Designing a minibinder against a Tepidiforma protein associated with RNAse G/E

A lone tryptophan stands out at the site we are looking at, with leucines beside it and arginines all around. It belongs to our target, the protein associated with RNAse G/E from Tepidiforma. Every structure and binding outcome here is a computed prediction, and none comes from an assay.

Here is the target: MLNPVLVRKLKYDGSLRSAWPGDLIDARGDDWLIVFHDPERHQKQPPEPGEPRGFGIHTIGLREPLTVLHWFDELGRFLEAKCDAALPAALAGRTIDFVDLDLDVIVLPGGHHYIRDRDVFEARAAAMGYPHDVRRAAWCGILHALRMVRRGRFPFDGTPEALLGRELAARGPL

And here is our starting minibinder: SREELKEELARQIEEVEEDGDEDKEELAAIYYIHKEVYGPDSTLEELVDMMPPGLQELFEGVPTEDEVDDYFDGQ

The two are predicted to dock like this:
Amino acid sequence: MLNPVLVRKLKYDGSLRSAWPGDLIDARGDDWLIVFHDPERHQKQPPEPGEPRGFGIHTIGLREPLTVLHWFDELGRFLEAKCDAALPAALAGRTIDFVDLDLDVIVLPGGHHYIRDRDVFEARAAAMGYPHDVRRAAWCGILHALRMVRRGRFPFDGTPEALLGRELAARGPL
Amino acid sequence: SREELKEELARQIEEVEEDGDEDKEELAAIYYIHKEVYGPDSTLEELVDMMPPGLQELFEGVPTEDEVDDYFDGQ
């Protein structure tokens, strides 16, 4: 049985940046929800410029100020991960909302990683009035992501790859 | 509390030192967390003084904020 959800990325002022259907396929305690996005069934509205086309494994933080998206091509090969600084997400019914805080870490094949969009973060924080505790939460999320990547911790421990493999196998010929 | 935040930041700095393999991006995140915790109540010199020795060596004297930002932005 599929477990459909709608993942909504919000700006700090409450406005909607995007809505993205997916299937809730796993959870890790009370800390993380894991959502599968299939490019054939789950269209992001609106699509974000520059994003890869492919499968997504979305590891969504319920307690940590962090949400991680692994992108894979149509053959299941890893393309990149985007670790968003975000307020902890909220699940209500079948909707998962998270507030994007603009900062992210990009992770490339081979382990290269870098922080992106600090200038966007500073501009948005000023324009929308991010308080100090929200600004700190954003950087804490970034630090947590960097440590996960460097130390090979969940979700950079192979879990998204394994979950994708299970989803793709379930799609096999009938 | 603010004191608990300061203790956590000290632990984060210790983790960088224990790793022995400095990562520019981790150091940036630690600096900007310090700025949000200490900034209203601290000078830049005080912020830099609280950092791991390897990071402190990057800033001879008291840097400007632009100099710190330029280092971490990779300009």

The binder has 75 residues, so any number above 100 belongs to the target. In the starting model, the binder's second helix lies across Trp139, Leu143 and Leu146. Its first helix and the following loop face Arg136, Arg147, Arg150 and Arg151, while its fifth helix reaches Arg118. Each round makes substitutions in the parent sequence, meaning the best design so far, and is compared with it.

Round 1. We begin with D19W and E26D, which give a poorer predicted binder. In the parent sequence, Asp19 on the first helix and Glu26 on the second both form salt bridges with the target's Arg150, and Glu26 also reaches Arg147, Leu143 and Leu146. The variant cannot be placed reliably, so lost charge and shorter reach are only possible causes.

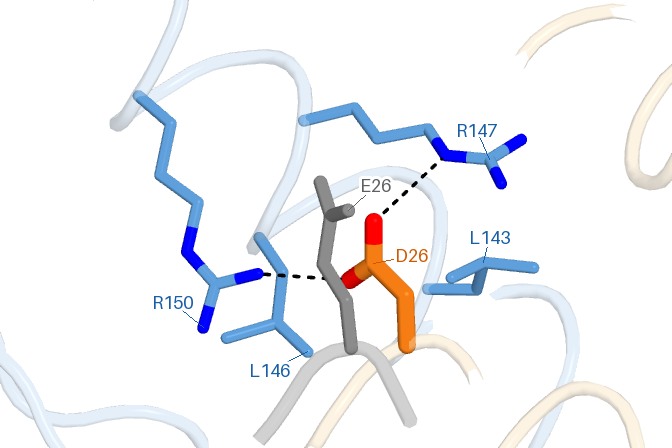
E26D is shown with Leu143, Leu146, Arg147 and Arg150, the old side chain in gray, the new in orange and target residues in blue. These views use one predicted model apiece and draw its polar contacts as dashes; the discussion ignores those that don't recur across predictions.

Round 2. With D19Q and D21L, the design is a far poorer predicted binder. Both aspartates pair with the target's Arg150, and both replacements are neutral. Removing two neighboring charges plausibly matters, though the model gives no trustworthy view of the new contacts.

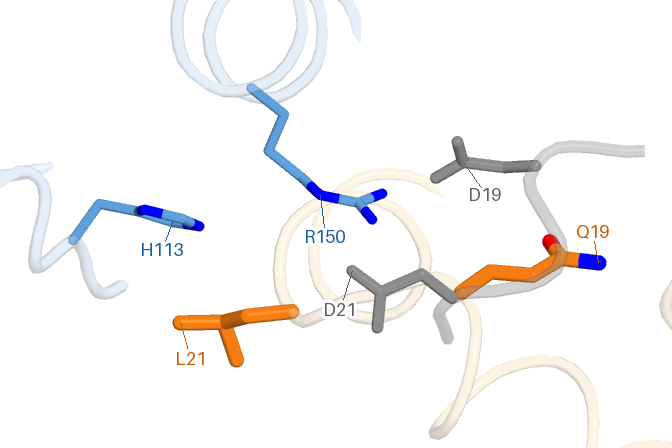
D19Q and D21L, laid onto the earlier design's pose, appear with target His113 and Arg150.

Round 3. E15Q and Y32E together make a poorer predicted binder. The original Glu15 pairs with the target's Arg147 and Arg151, while Tyr32 hydrogen-bonds to Arg118 and rests against Trp139. The variant gives up a charge and an aromatic surface, and with its placement uncertain, either could be responsible.

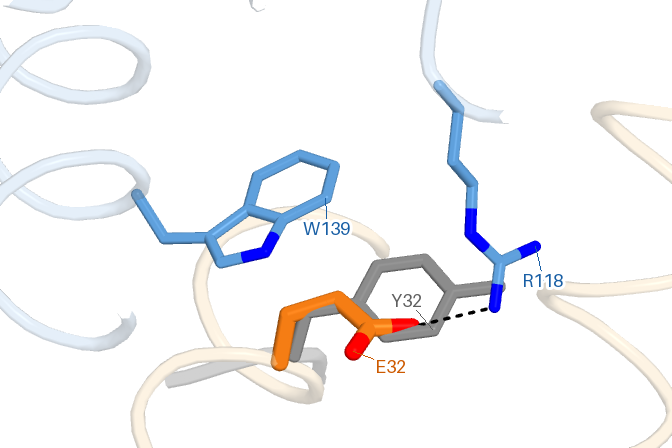
Y32E is shown beside target Arg118 and Trp139.

Round 4. Next come E15K and E25N, and the result is a poorer predicted binder. Lysine puts a positive charge where Glu15 meets target arginines, and asparagine shortens a side chain lying against Tyr114, Ile115 and Leu146. Repulsion is a reasonable guess, but we have no dependable complex to inspect.

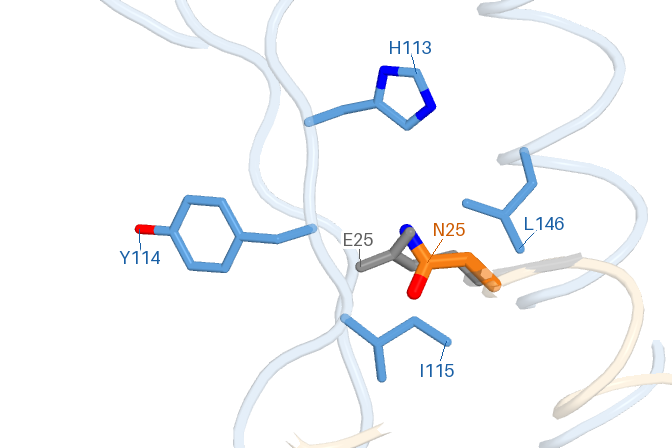
E25N appears with target His113, Tyr114, Ile115 and Leu146.

Round 5. D19Y, E25L and E26Y yield a much poorer predicted binder. Three acids go at once, two of them partners of the target's Arg150, and two bulky rings arrive. The model settles on no clear arrangement, so we cannot separate charge from size.

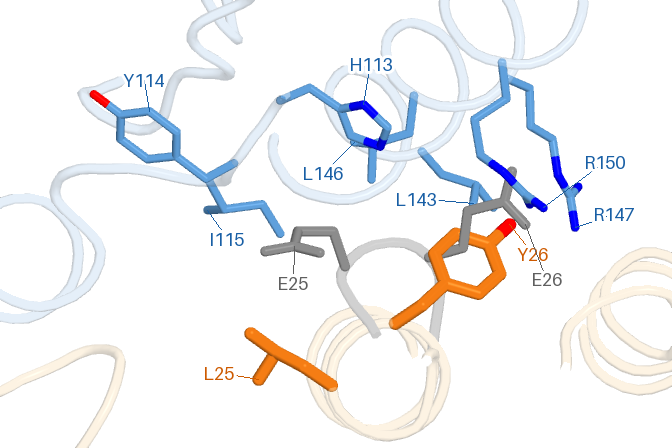
E26Y and E25L, laid onto the earlier design's pose, appear with target residues including Ile115, Leu143, Leu146 and Arg150.

Round 6. E36I on its own is a poorer predicted binder. Glu36, on the second helix, hydrogen-bonds to the target's His132 and lies along Arg135 and Arg136. Isoleucine's side chain cannot make that bond, which suggests a polar group belongs here, although the new geometry is unresolved.

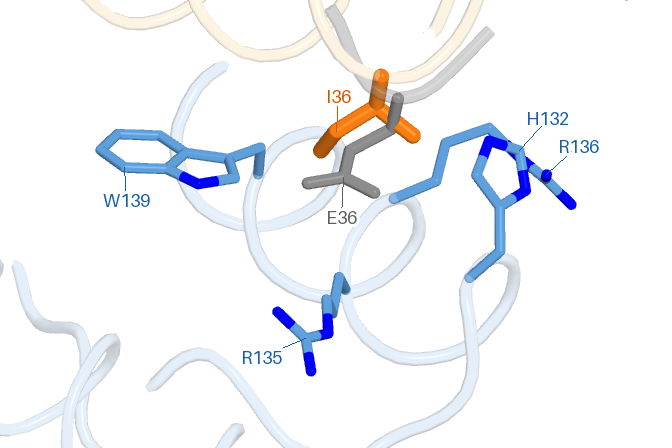
E36I is shown among target His132, Arg135, Arg136 and Trp139.

Round 7. Now take E22V and D69E, which give a better predicted binder. Loop residue Glu22 has no steady partner, and valine there only grazes the target's Arg150. Glu69 keeps the aspartate's salt bridge to Arg118. Elsewhere, the binder's Asp19 gains a bridge to Arg151 and Tyr71 bonds to the Ile115 backbone, while Gln12 loses contacts. The benefit may therefore be indirect. Both substitutions enter the parent sequence.

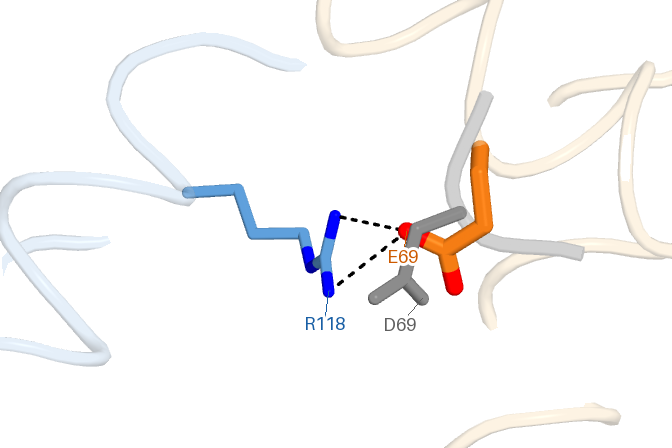
D69E appears beside target Arg118.

Round 8. Pairing E25D with F72L produces a poorer predicted binder. Asp25 still touches the target's Ile115 and Leu146. On the fifth helix, Leu72 keeps phenylalanine's contacts with Ile115 and Arg118 but misses Trp139, and neighboring Tyr71 loses its backbone bond. Those losses may contribute, but neither substitution is tested alone.

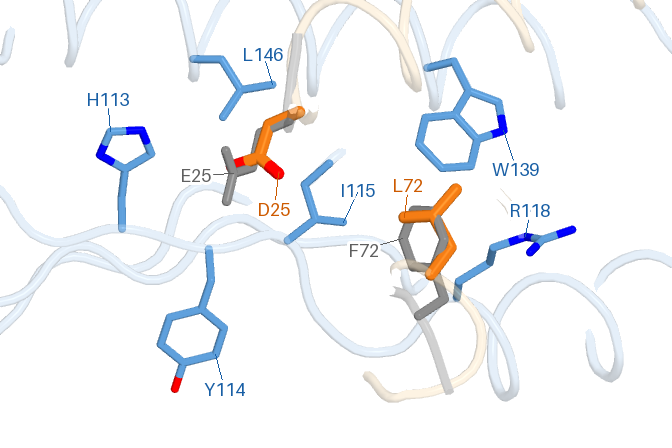
E25D and F72L are shown with target residues including Ile115, Arg118, Trp139 and Leu146.

Round 9. The single substitution E26Q makes a far poorer predicted binder. Glutamine touches the same target residues, Leu143, Leu146 and Arg150, but the salt bridge to Arg150 becomes a hydrogen bond. One reading is that the binder still pays for holding a polar group beside two leucines, now without a charge pair to compensate.

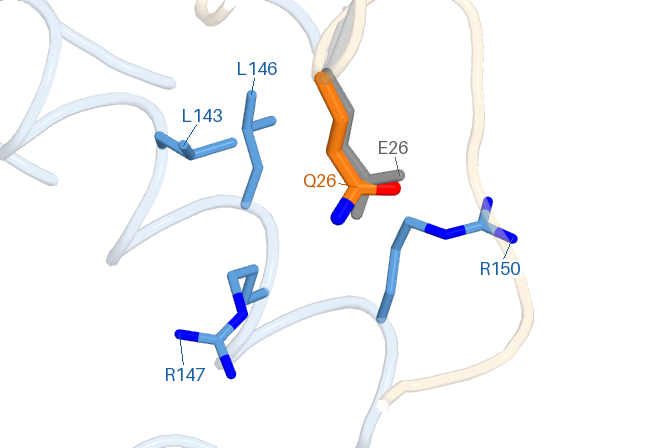
E26Q appears among target Leu143, Leu146, Arg147 and Arg150.

Round 10. From D21L and I30K we get a poorer predicted binder. Leu21 hardly reaches the target's Arg150, with which Asp21 forms a salt bridge. Lys30 keeps isoleucine's contact with Leu143 but brings positive charge close to Arg147. Both changes look electrostatically unfavorable.

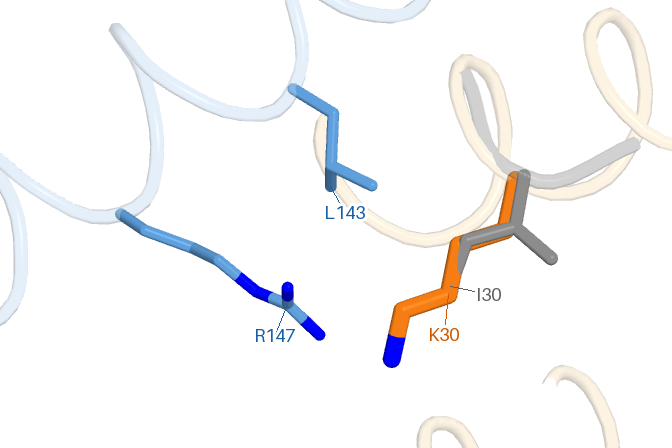
I30K is shown beside target Leu143 and Arg147.

Round 11. L5E, Y32M and F72L yield a far better predicted binder. Leu5 simply rests on the target's Arg136, whereas Glu5 also hydrogen-bonds to His132, as does the binder's nearby Arg2. Met32 loses tyrosine's hydrogen bond but stays against Arg118 and Trp139, and this time Leu72 retains Trp139. The new bonds to His132 are a tempting explanation, but the credit belongs to the set, and all three are carried forward.

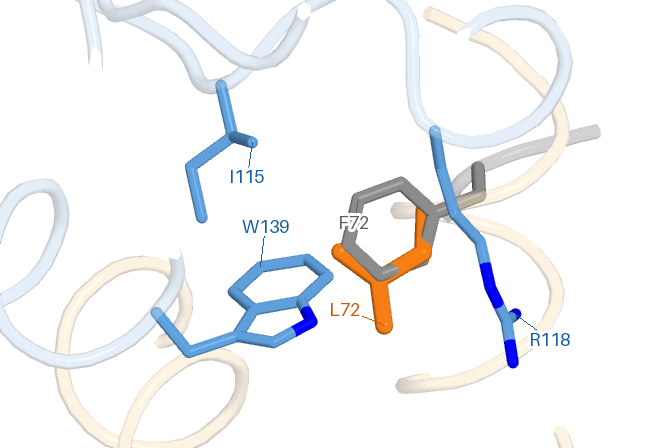
F72L appears with target Ile115, Arg118 and Trp139.

Round 12. With E26I, the design is a better predicted binder. Glu26's salt bridges to the target's Arg147 and Arg150 disappear, and isoleucine settles against Leu143, Leu146 and Arg150. Meanwhile, the binder's Asp19 picks up bridges to Arg147 and Arg153. Unlike glutamine, isoleucine offers the leucines a wholly nonpolar surface, which may repay the lost charge, though the two are tested in different backgrounds. Ile26 joins the parent sequence.

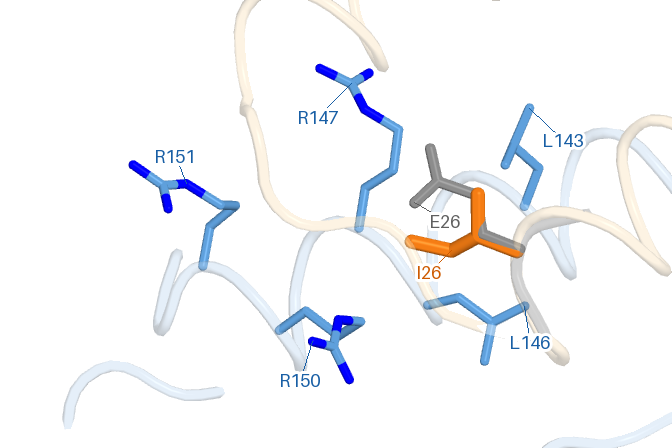
E26I is shown among target Leu143, Leu146, Arg147, Arg150 and Arg151.

Round 13. E5D leaves us with a comparable predicted binder. Aspartate loses glutamate's contacts with the target's His132 but keeps the salt bridge that Glu5 now makes with Arg136. That hydrogen bond to His132 therefore seems dispensable. The parent sequence keeps Glu5.

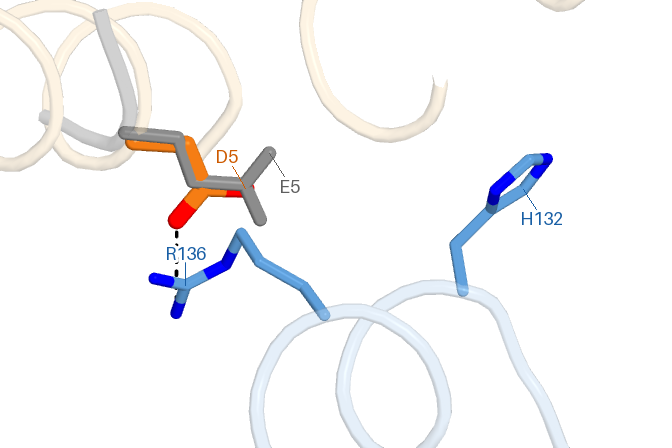
E5D appears beside target His132 and Arg136.

Round 14. Combine E5Q, D19S and A29V, and we have a much poorer predicted binder. Gln5 loses both the target's His132 and the bridge to Arg136. Ser19 gives up bridges to Arg147 and Arg153 and only brushes Arg151. Val29 extends alanine's Leu143 contact to Trp139 and Ile142, but whether that helps or crowds is hidden by the accompanying loss of two charges.

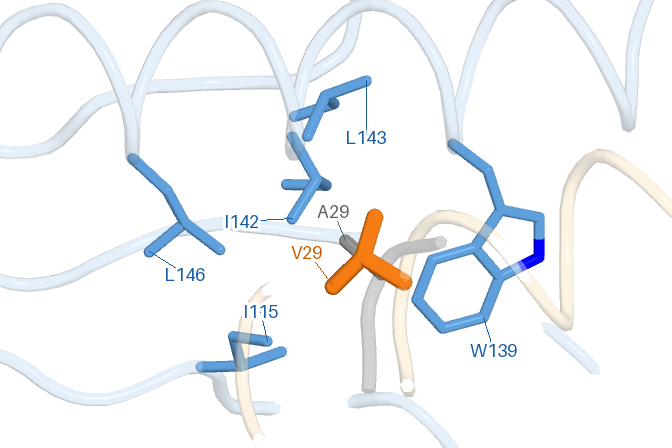
A29V is shown with target Ile115, Trp139, Ile142, Leu143 and Leu146.

Round 15. E36D with Q75M is a poorer predicted binder. Asp36 preserves the hydrogen bonds to the target's His132 and the bridge to Arg135, but no longer lies along that arginine. At the binder's tip, Met75 keeps Ile115 and adds Arg116, while Tyr71 and Leu72 lose their packing against Ile115. Looser packing in either place could be the cause.

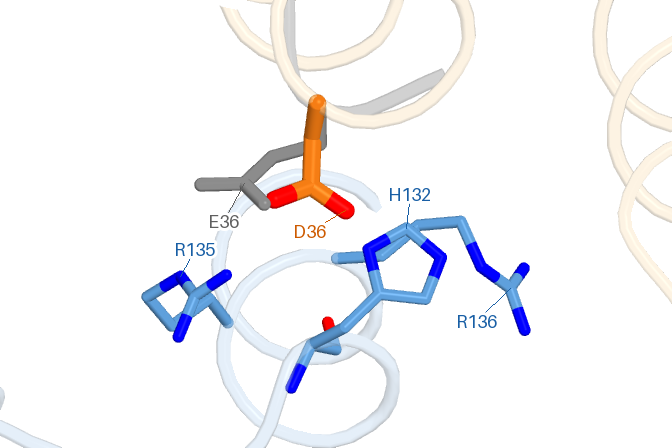
E36D appears with target His132, Arg135 and Arg136.

Round 16. D23E, E36N and Y71V give a far poorer predicted binder. Glu23 holds on to the target's Arg150 but loses aspartate's hydrogen bond to His113. Asn36 loses the bonds to His132 and the bridge to Arg135. Val71 scarcely meets Ile115, whose backbone the tyrosine bonds to. Polar contacts vanish in three places, and we cannot apportion the cost.

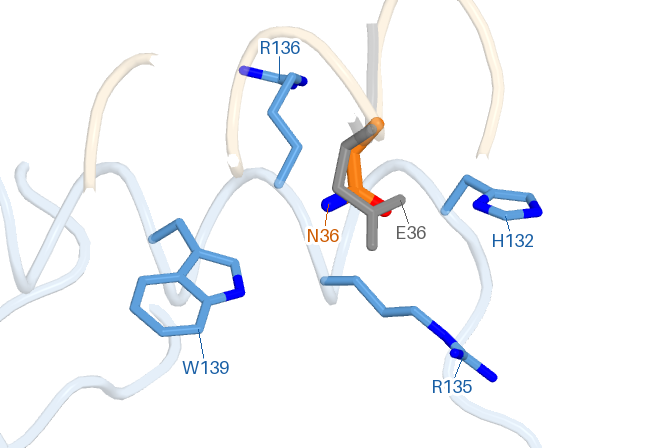
E36N is shown among target His132, Arg135, Arg136 and Trp139.

The best design overall comes from round 12. It carries L5E, E22V, E26I, Y32M, D69E and F72L, and it is a far better predicted binder than the start.

Here is its sequence: SREEEKEELARQIEEVEEDGDVDKEILAAIYMIHKEVYGPDSTLEELVDMMPPGLQELFEGVPTEDEVEDYLDGQ

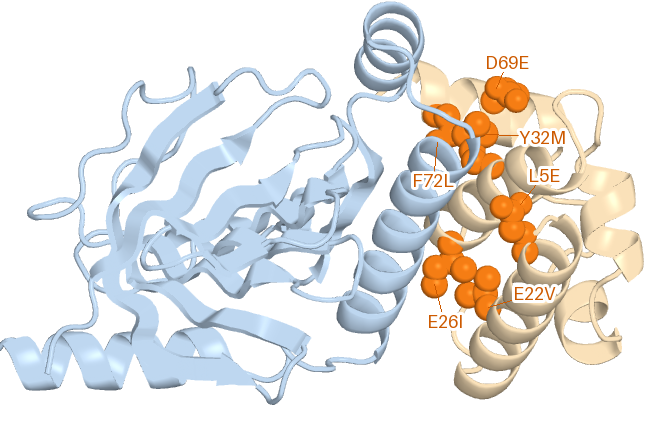
The whole final complex shows the target in pale blue, the binder in pale orange and the side chains that differ from the start as orange spheres.

So what does this target want? The predictions favor a nonpolar center with an acidic rim. In the center, the binder's Ile26, Ala29, Ile30, Met32 and Ile33 cover the patch formed by Trp139, Leu143 and Leu146. Alongside, Leu72 meets Ile115 and Trp139, and Tyr71 hydrogen-bonds to the Ile115 backbone.

Around the rim, they favor acids facing the target's arginines: position 5 for Arg136, positions 15 and 19 for Arg147, positions 21 and 23 for Arg150, and positions 69 and 73 for Arg118. Either acid serves at position 5, while glutamate fares best at position 36, between His132 and Arg135.

The clearest things to avoid, each tested alone, are glutamine at binder position 26 and isoleucine at 36. With less certainty, because the substitutions come in groups, the predictions also disfavor neutralizing Asp19 or Asp21, shortening Glu25 or Tyr71, and placing lysine near the target's Arg147.